Interviewer: An aspartate stands out at this site, a loop residue offering a negative charge beside strand threonines and valines. The target is an S1 motif domain-containing protein from a Planctomycetota bacterium, possibly just one domain of it.

Its sequence is: MSCDWLKPYIGCVVVCDLDEFYLVIGTLTDVSDLHLAFVDADLHDHREANSTKEVYVMETRKIGVRVNRARLAIPLHRLVGISRMDEVVA

The starting nanobody is: QVQLVESGGGLVQPGGSLRLSCAASGFTISSDYMTWVRQAPGKGPEWIAVIVKDYPLYRTDSTKGRFTISRDNAKNTLYLQMTSLKPEDTALYYCAKRKPGSIEYEYRGPGTQVTVSS

Folding the sequences together gives this model.
């Protein structure tokens, strides 16, 4: 799978939906055919939160990323969807 | 008091080069995301480059490798090295700062005009 479609997201704060209900919210720094790399990321398991995924994302847009990973990489095959934070709607 | 002051703009012929500077005071430049933004007349602002944890990142397809962002932490100053300038690069260039993960700029400078014309 080519990563070319992901390159416009580099430098952006992005919301990545992963398999098994994980979210990543962070600044995308690099992509390859195998992985996404982030800095200042929140690797978040929304099943363990007291709020909905939608509420969590909107709160994060308002107050900034609650960083729990200074650097993070995820396998590309785990990506369900990606949005720029500035394109998330209420 | 936070202040950002840009300099180094001017009139330049196509193919020319400029180095823009953004002098920061009231905060430490290395702690935040520092961004160069440009705005052409009648158009919306366009971010072009950002430094994140010493990663220089560029908006894809905006400058096609012609611009380089850097900073000098000792001088508390952000730079944009611009080469192979084209008329389409004519714009007001300003620097801005924001917190990690925020999409809103906390502060911006007044900008420096870059005009690329024969």
């Amino acid at each position: 799978m080519s990563c070319d479609w992901l390159k416009p997201y580099i430098g952006c704060v992005v919301v990545c939906d992963l398999d098994e209900f994980y979210l990543v919210i962070g600044t995308l720094t690099d992509v390859s055919d195998l992985h996404l790399a982030f800095v200042d990321a929140d690797l978040h398991d929304h099943r363990e939160a007291n709020s909905t995924k939608e509420v969590y994302v909107m709160e994060t847009r308002k107050i900034g990323v609650r960083v729990n990973r200074a650097r993070l990489a995820i396998p590309l095959h785990r990506l369900v969807g990606i949005s720029r934070m500035d394109e998330v709607v209420a | 008091q936070v202040q950002l002051v840009e300099s180094g703009g001017g009139l330049v012929q196509p193919g020319g080069s400029l180095r823009l500077s953004c002098a920061a005071s009231g905060f430490t430049i290395s702690s935040d995301y520092m961004t160069w933004v440009r705005q052409a007349p009648g158009k919306g602002p366009e971010w072009i480059a950002v430094i994140v944890k010493d990663y220089p990142l560029y908006r894809t397809d905006s400058t096609k490798g012609r611009f380089t962002i850097s900073r000098d932490n000792a001088k508390n100053t952000l730079y944009l090295q611009m080469t192979s300038l084209k008329p389409e690069d004519t714009a007001l260039y300003y620097c801005a700062k924001r917190k990690p993960g925020s999409i809103e700029y906390e502060y911006r400078g007044p900008g420096t005009q870059v005009t690329v014309s024969s």

How should we read the results?

Designer: Structures and outcomes are all computed, with nothing measured experimentally. Numbering is sequential along each chain, without an antibody scheme, and that aspartate is target Asp40. Each step mutates the binder and is compared with the template, the best design so far.

Interviewer: We begin in CDR3 with p.Ile103Ala. The isoleucine rests against target Arg61, Met85 and Asp86. What happens?

Designer: This is expected to reduce affinity, so the template stays. Alanine only grazes target Val13 and Asp86, and its methyl group is probably too small to fill the space.

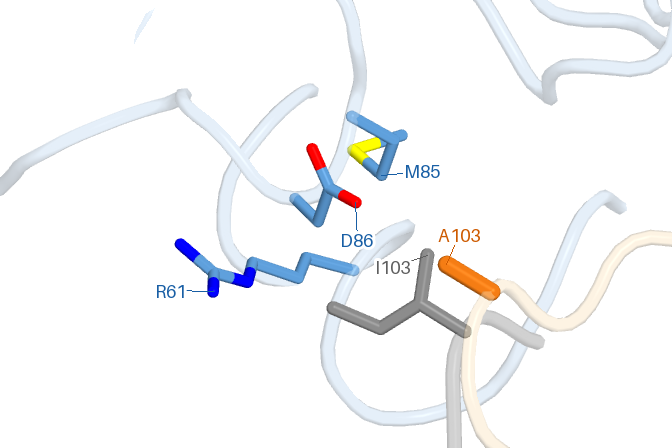
Binder p.Ile103Ala, with the old side chain gray, the new one orange, and target Arg61, Met85 and Asp86 blue. Each close-up shows one of several predicted models, with close polar atoms joined by dashes; the text follows the consensus of the predictions, so the two can differ.

Interviewer: What about p.Lys53Arg/p.Lys99Arg? In CDR2, Lys53 lies against target Val39 and Asp40, forming a salt bridge with the latter. Lys99, in CDR3, has no stable partner.

Designer: The modelled interaction gets stronger, and both mutations enter the template. Arg53 keeps the bridge and the Val39 contact, while Arg99 remains unengaged. Arginine's broad charged group may suit the carboxylate better, but neither mutation is tested alone.

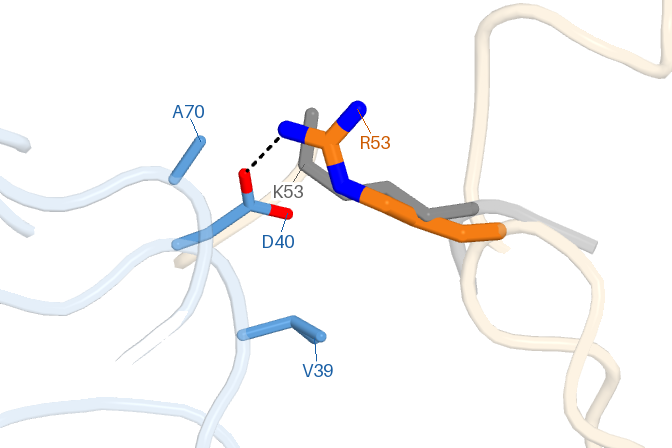
Binder p.Lys53Arg beside target Val39, Asp40 and Ala70.

Interviewer: And p.Tyr55Gln? This CDR2 tyrosine touches target Thr29, Val39 and Arg71, hydrogen-bonding to the arginine.

Designer: Predicted affinity is about the same, and the template keeps tyrosine. Glutamine merely brushes Thr29, which suggests that the ring's contacts add little overall.

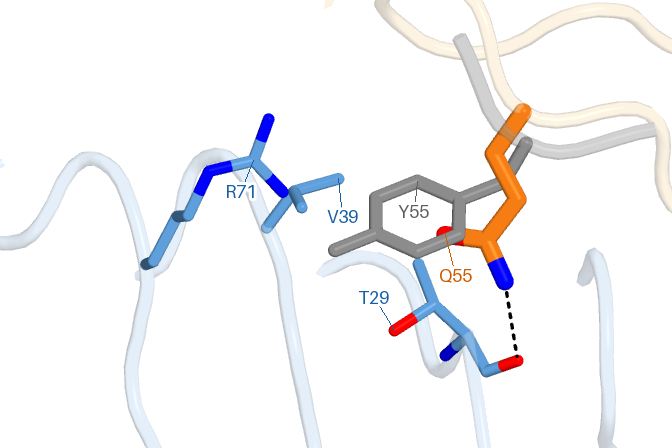
Binder p.Tyr55Gln with target Thr29, Val39 and Arg71.

Interviewer: Next is p.Tyr33Arg/p.Arg53Lys/p.Gly101Asn. Tyr33 in CDR1 hydrogen-bonds to target Thr27 and Asp40, Arg53 pairs with Asp40, and Gly101 in CDR3 skims target Val13, Gly64 and Val65.

Designer: By the model, this variant is far less likely to bind, and it is dropped. It has no reliable placement on the target. Lysine was tolerated at 53 earlier, so I suspect the lost ring or crowding at 101.

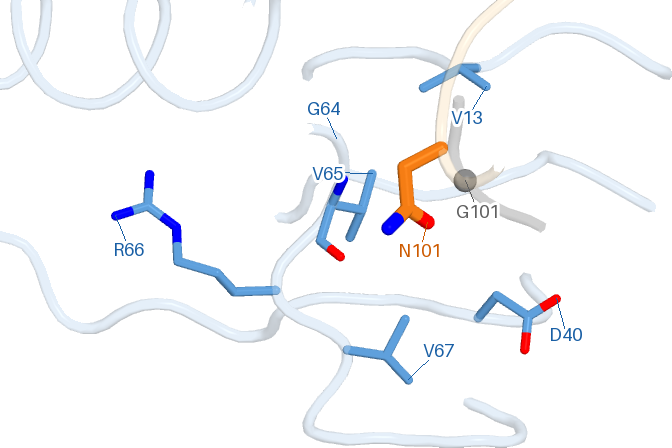
Binder p.Gly101Asn overlaid on the template's pose, near target Val13, Gly64 and Val65.

Interviewer: How does p.Arg98Pro/p.Ile103Pro fare? In CDR3, Arg98 lightly touches target Gly11 and Val13, while Ile103 meets target Val13, Arg61, Met85 and Asp86.

Designer: It is expected to hurt badly, so neither is kept. The binding geometry is uncertain. Proline restricts the backbone and lacks an amide hydrogen, so the pair could distort the loop.

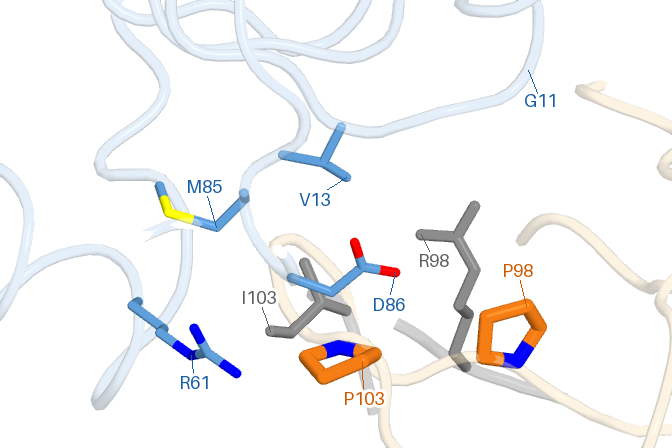
Binder p.Arg98Pro/p.Ile103Pro overlaid on the template's pose, with target Gly11, Val13, Arg61, Met85 and Asp86.

Interviewer: Take p.Tyr33Val/p.Gly101Ser, changing the tyrosine bonded to target Thr27 and Asp40 and the glycine near target Val65.

Designer: The modelled interaction gets much weaker, and the template stands. There is no dependable pose to inspect. Valine cannot replace tyrosine's side-chain hydrogen bonds, though the serine may also contribute.

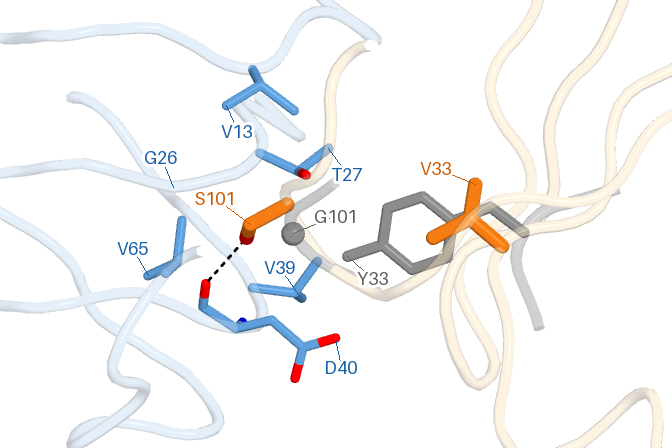
Binder p.Tyr33Val/p.Gly101Ser with target Val13, Thr27, Asp40 and Val65.

Interviewer: Within CDR2, what of p.Val50Tyr/p.Val52Tyr/p.Tyr55Val? Val50 grazes target Gly11, Val52 sits on target Thr27 and Val39, and Tyr55 reaches target Thr29, Val39 and Arg71.

Designer: These are expected to reduce affinity sharply and are discarded. No convincing complex emerges, perhaps because the rings cannot fit where compact valines face the target's strands.

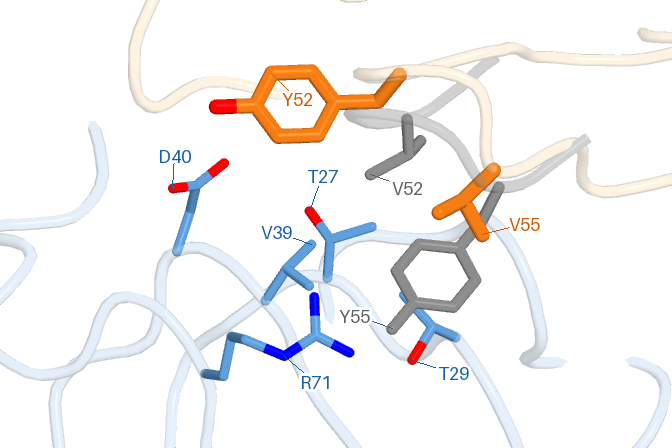
Binder p.Val52Tyr/p.Tyr55Val overlaid on the template's pose, near target Thr27, Thr29, Val39 and Arg71.

Interviewer: Then comes p.Ser102Ala/p.Ile103Val/p.Glu104Tyr in CDR3. Ser102 brushes target Val13, Ile103 occupies the patch around target Met85, and Glu104 has no lasting contact.

Designer: Together they are expected to enhance affinity, and all join the template. Ala102 skims target Val13 and Gly64, Val103 holds target Arg61, Met85 and Asp86, and Tyr104 leans on Arg61. Binder Arg99 now hydrogen-bonds to the backbone of target Ile63, and binder Gly101 bonds backbone to backbone with target Val65. The loop seems better seated, though no single mutation can take the credit.

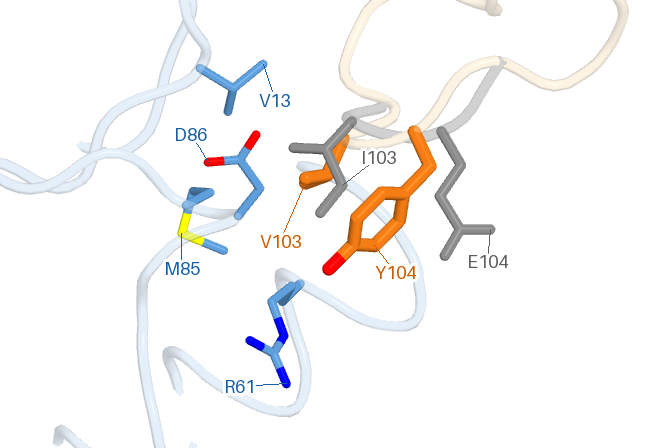
Binder p.Ile103Val/p.Glu104Tyr with target Val13, Arg61, Met85 and Asp86.

Interviewer: Consider p.Val50Trp/p.Arg53Gly/p.Gly101Arg. Val50 just reaches target Gly11, Arg53 pairs with target Asp40, and Gly101 makes that backbone bond.

Designer: Binding becomes far less likely in the model, so we keep the template. With no trustworthy pose, I can only infer that losing the salt bridge or adding bulk at 50 and 101 is costly.

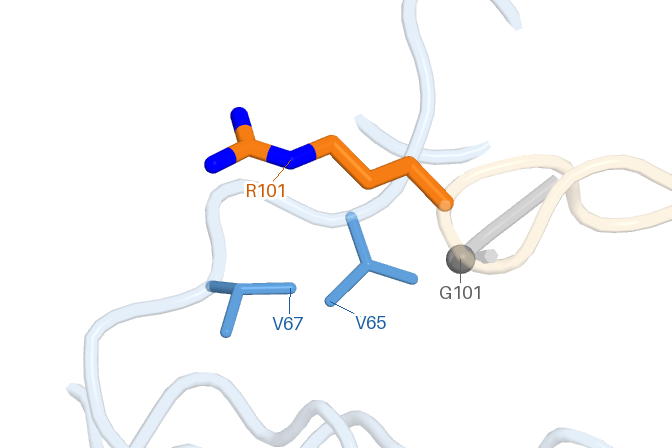
Binder p.Gly101Arg beside target Val65 and Val67.

Interviewer: What does p.Tyr55Leu do? In this template, the tyrosine rests only on target Val39.

Designer: It is expected to help, and leucine is carried forward. Its contact is with target Thr29. Since glutamine made little difference in an earlier template, the benefit may come from a nonpolar side chain fitting against threonine's methyl group.

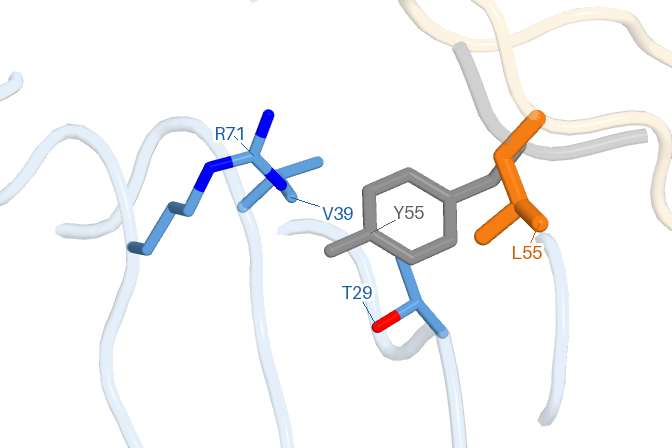
Binder p.Tyr55Leu with target Thr29, Val39 and Arg71.

Interviewer: And p.Arg53Tyr/p.Val103Ile? Arg53 bridges to target Asp40, and Val103 contacts target Arg61, Met85 and Asp86.

Designer: The modelled interaction is essentially unchanged, as is the template. Tyr53 lies against Asp40 and hydrogen-bonds to it, Ile103 adds target Val13, and binder Val52 loses target Thr27. The gains and losses may cancel.

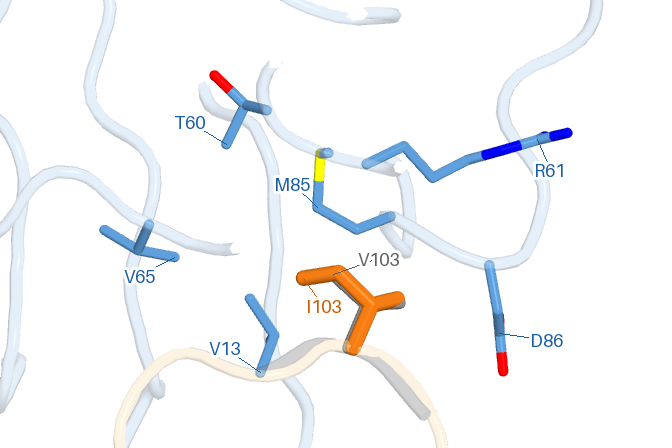
Binder p.Val103Ile among target Val13, Arg61, Met85 and Asp86.

Interviewer: Now p.Arg53Tyr/p.Pro100Arg/p.Val103His changes those same positions, plus a CDR3 proline that grazes target Asp40.

Designer: That is expected to hurt, and it is set aside. Tyr53 hydrogen-bonds to Asp40, and Arg100 forms a salt bridge with it. His103 and binder Arg98 bond to the target backbone at Arg61 and Gly11, respectively. However, binder Val52 loses target Thr27, and binder Tyr104 loses target Arg61 and Asp86. The new polar contacts may not repay the lost packing.

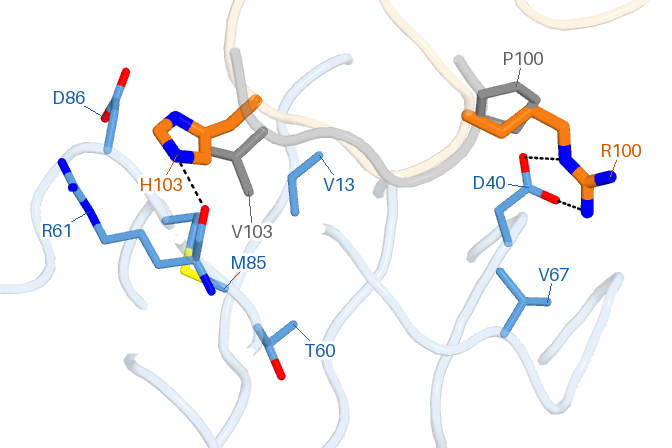
Binder p.Pro100Arg/p.Val103His with target Asp40, Arg61, Met85 and Asp86.

Interviewer: What follows from p.Val50Ile/p.Leu57Ala/p.Tyr104Gln? Val50 skims target Gly11, Leu57 in CDR2 covers target Ile10, Gly11 and Thr29, and Tyr104 lies on target Arg61 and Asp86.

Designer: A much weaker modelled interaction, so none is retained. The nanobody cannot be placed with confidence. Removing packing surface from both loops is a plausible cause.

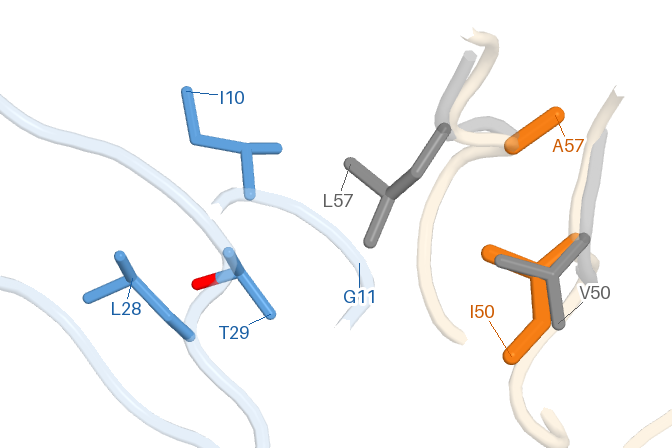
Binder p.Val50Ile/p.Leu57Ala overlaid on the template's pose, near target Ile10, Gly11, Leu28 and Thr29.

Interviewer: How about p.Arg99Ser/p.Tyr104Trp? Arg99 bonds to the backbone of target Ile63, and Tyr104 touches target Arg61 and Asp86.

Designer: Expected affinity hardly moves, and the template remains. Ser99 loses the bond, while Trp104 keeps both contacts and hydrogen-bonds to Arg61's backbone. One change may offset the other, or both may matter little.

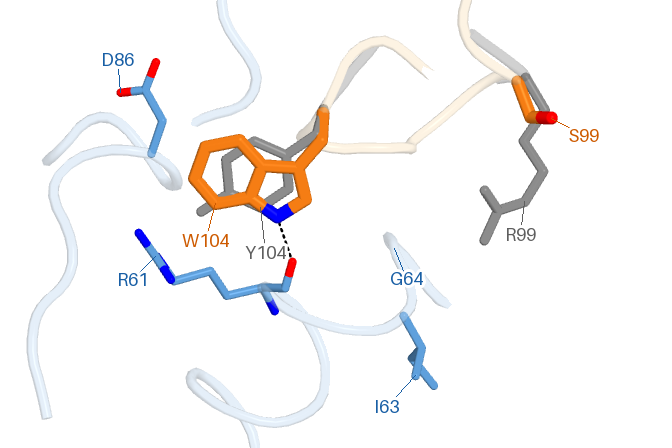
Binder p.Arg99Ser/p.Tyr104Trp with target Arg61, Ile63, Gly64 and Asp86.

Interviewer: And p.Glu106Asp, at a CDR3 position with no regular target partner?

Designer: The model finds it about as likely to bind, so glutamate stays. Aspartate also finds no partner, which probably explains the tolerance, although binder Tyr104 slips off target Asp86.

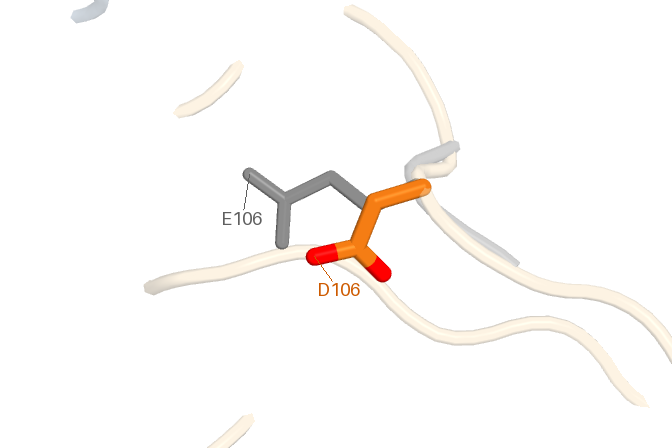
Binder p.Glu106Asp, with no target residue close enough to draw.

Interviewer: Next, p.Leu55Thr/p.Leu57Tyr/p.Val103Tyr. Both leucines touch target Thr29, Leu57 also meets target Ile10 and Gly11, and Val103 sits by target Met85.

Designer: This is expected to reduce affinity greatly and is not adopted. The model settles on no clear arrangement. Either tyrosine might be too bulky, but this step cannot separate the mutations.

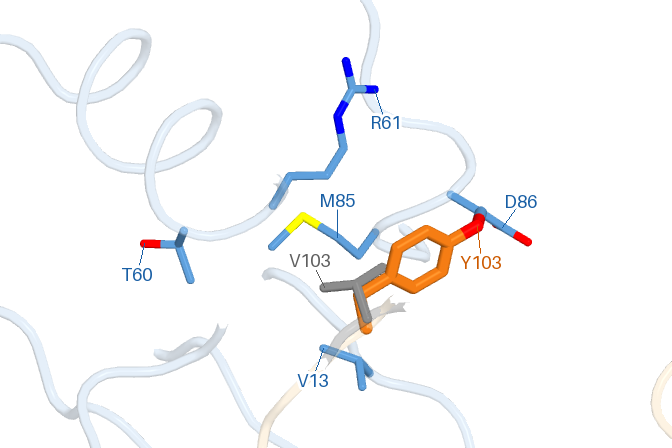
Binder p.Val103Tyr among target Val13, Arg61, Met85 and Asp86.

Interviewer: What of p.Arg53Tyr/p.Arg99Tyr/p.Gly101Glu? The old residues bond to target Asp40, Ile63 and Val65, respectively.

Designer: The modelled interaction gets far weaker, leaving the template in place. Tyr53 hydrogen-bonds to Asp40, and Glu101 presses on Val65 while keeping the backbone bond, but Tyr99 is unengaged. Binder Val52 loses target Thr27, binder Val103 loses target Asp86, and framework Thr60 loses its bond to target Lys7. Steps with Tyr53 or without Arg99 have been neutral, so I suspect that glutamate shifts the binder.

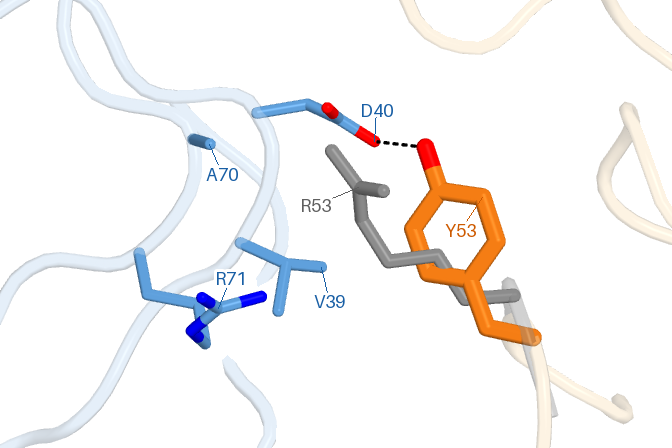
Binder p.Arg53Tyr with target Val39, Asp40, Ala70 and Arg71.

Interviewer: What does p.Leu57Tyr do alone, replacing the leucine against target Ile10, Gly11 and Thr29?

Designer: It is expected to hurt severely, so leucine stays. Tyr57 retains only Thr29, binder Leu55 loses that same threonine, and binder Thr60 separates from target Lys7. The longer, rigid ring probably pries this edge of the interface apart.

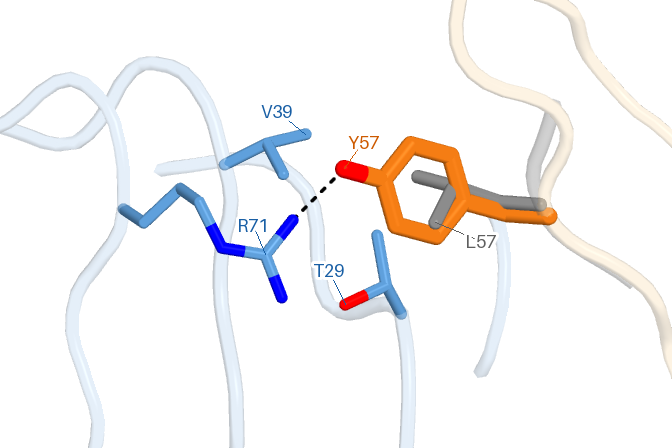
Binder p.Leu57Tyr, with the old binder overlaid on the new pose, near target Thr29, Val39 and Arg71.

Interviewer: And p.Arg98Leu/p.Gly101Thr? Arg98 brushes target Gly11 and Val13, and Gly101 has its backbone bond to target Val65.

Designer: By the model, the variant is much less likely to bind, and it is dropped. Leu98 has no persistent contact, while Thr101 keeps the bond and meets target Gly64. Binder Val52 and Thr60 lose target Thr27 and Lys7, respectively. As with glutamate, a side chain at 101 may displace distant contacts, although Leu98 could share the blame.

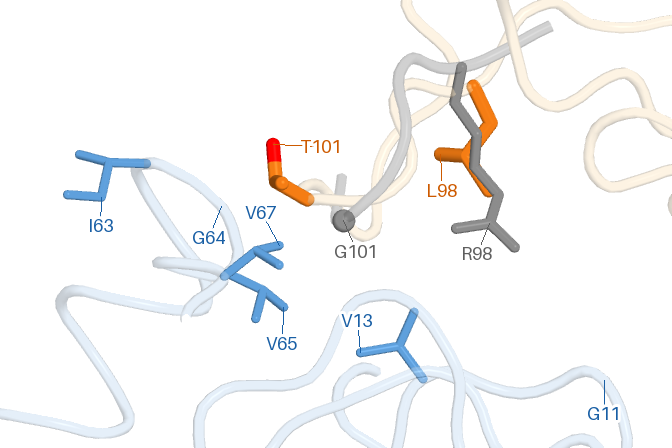
Binder p.Arg98Leu/p.Gly101Thr with target Gly11, Val13, Gly64 and Val65.

Interviewer: Which design comes out best overall?

Designer: The one carrying p.Lys53Arg/p.Tyr55Leu/p.Lys99Arg/p.Ser102Ala/p.Ile103Val/p.Glu104Tyr. Its interface is confidently modelled, and it is predicted to be far more likely to bind than the starting nanobody.

Its sequence is: QVQLVESGGGLVQPGGSLRLSCAASGFTISSDYMTWVRQAPGKGPEWIAVIVRDLPLYRTDSTKGRFTISRDNAKNTLYLQMTSLKPEDTALYYCAKRRPGAVYYEYRGPGTQVTVSS

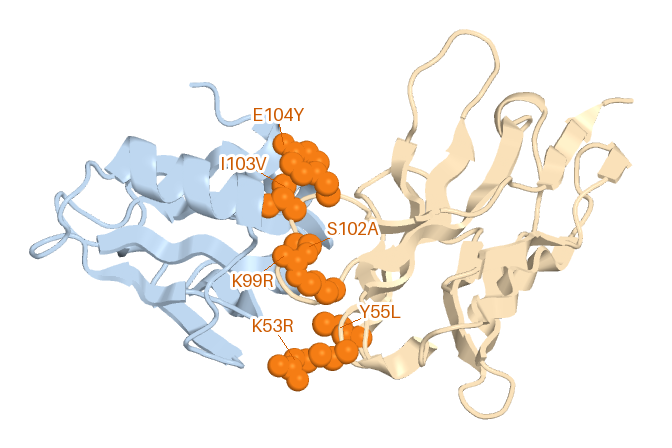
The whole final complex, with the target pale blue, the binder pale orange, and side chains that differ from the start as orange spheres.

Interviewer: So what does this target want from a binder?

Designer: Along the target's strands, the predictions favor compact nonpolar binder residues: Val52 on Thr27 and Val39, Leu55 on Thr29, and Leu57 across Ile10, Gly11 and Thr29. Framework Trp47 and Thr60 add contacts with target Gly11 and Lys7. Around target Asp40, they favor hydrogen-bond donors, namely binder Tyr33 and Arg53, though the charge at 53 may be replaceable.

In CDR3, they favor Gly101 against the backbone of target Val65, valine or isoleucine at 103 against target Arg61, Met85 and Asp86, and an aromatic ring at 104 beside Arg61. The clearest things to avoid are tyrosine at 57 and alanine at 103, each unfavorable alone. Every step replacing binder Tyr33, Val50 or Gly101 is also expected to hurt greatly, but that evidence comes only from combined mutations.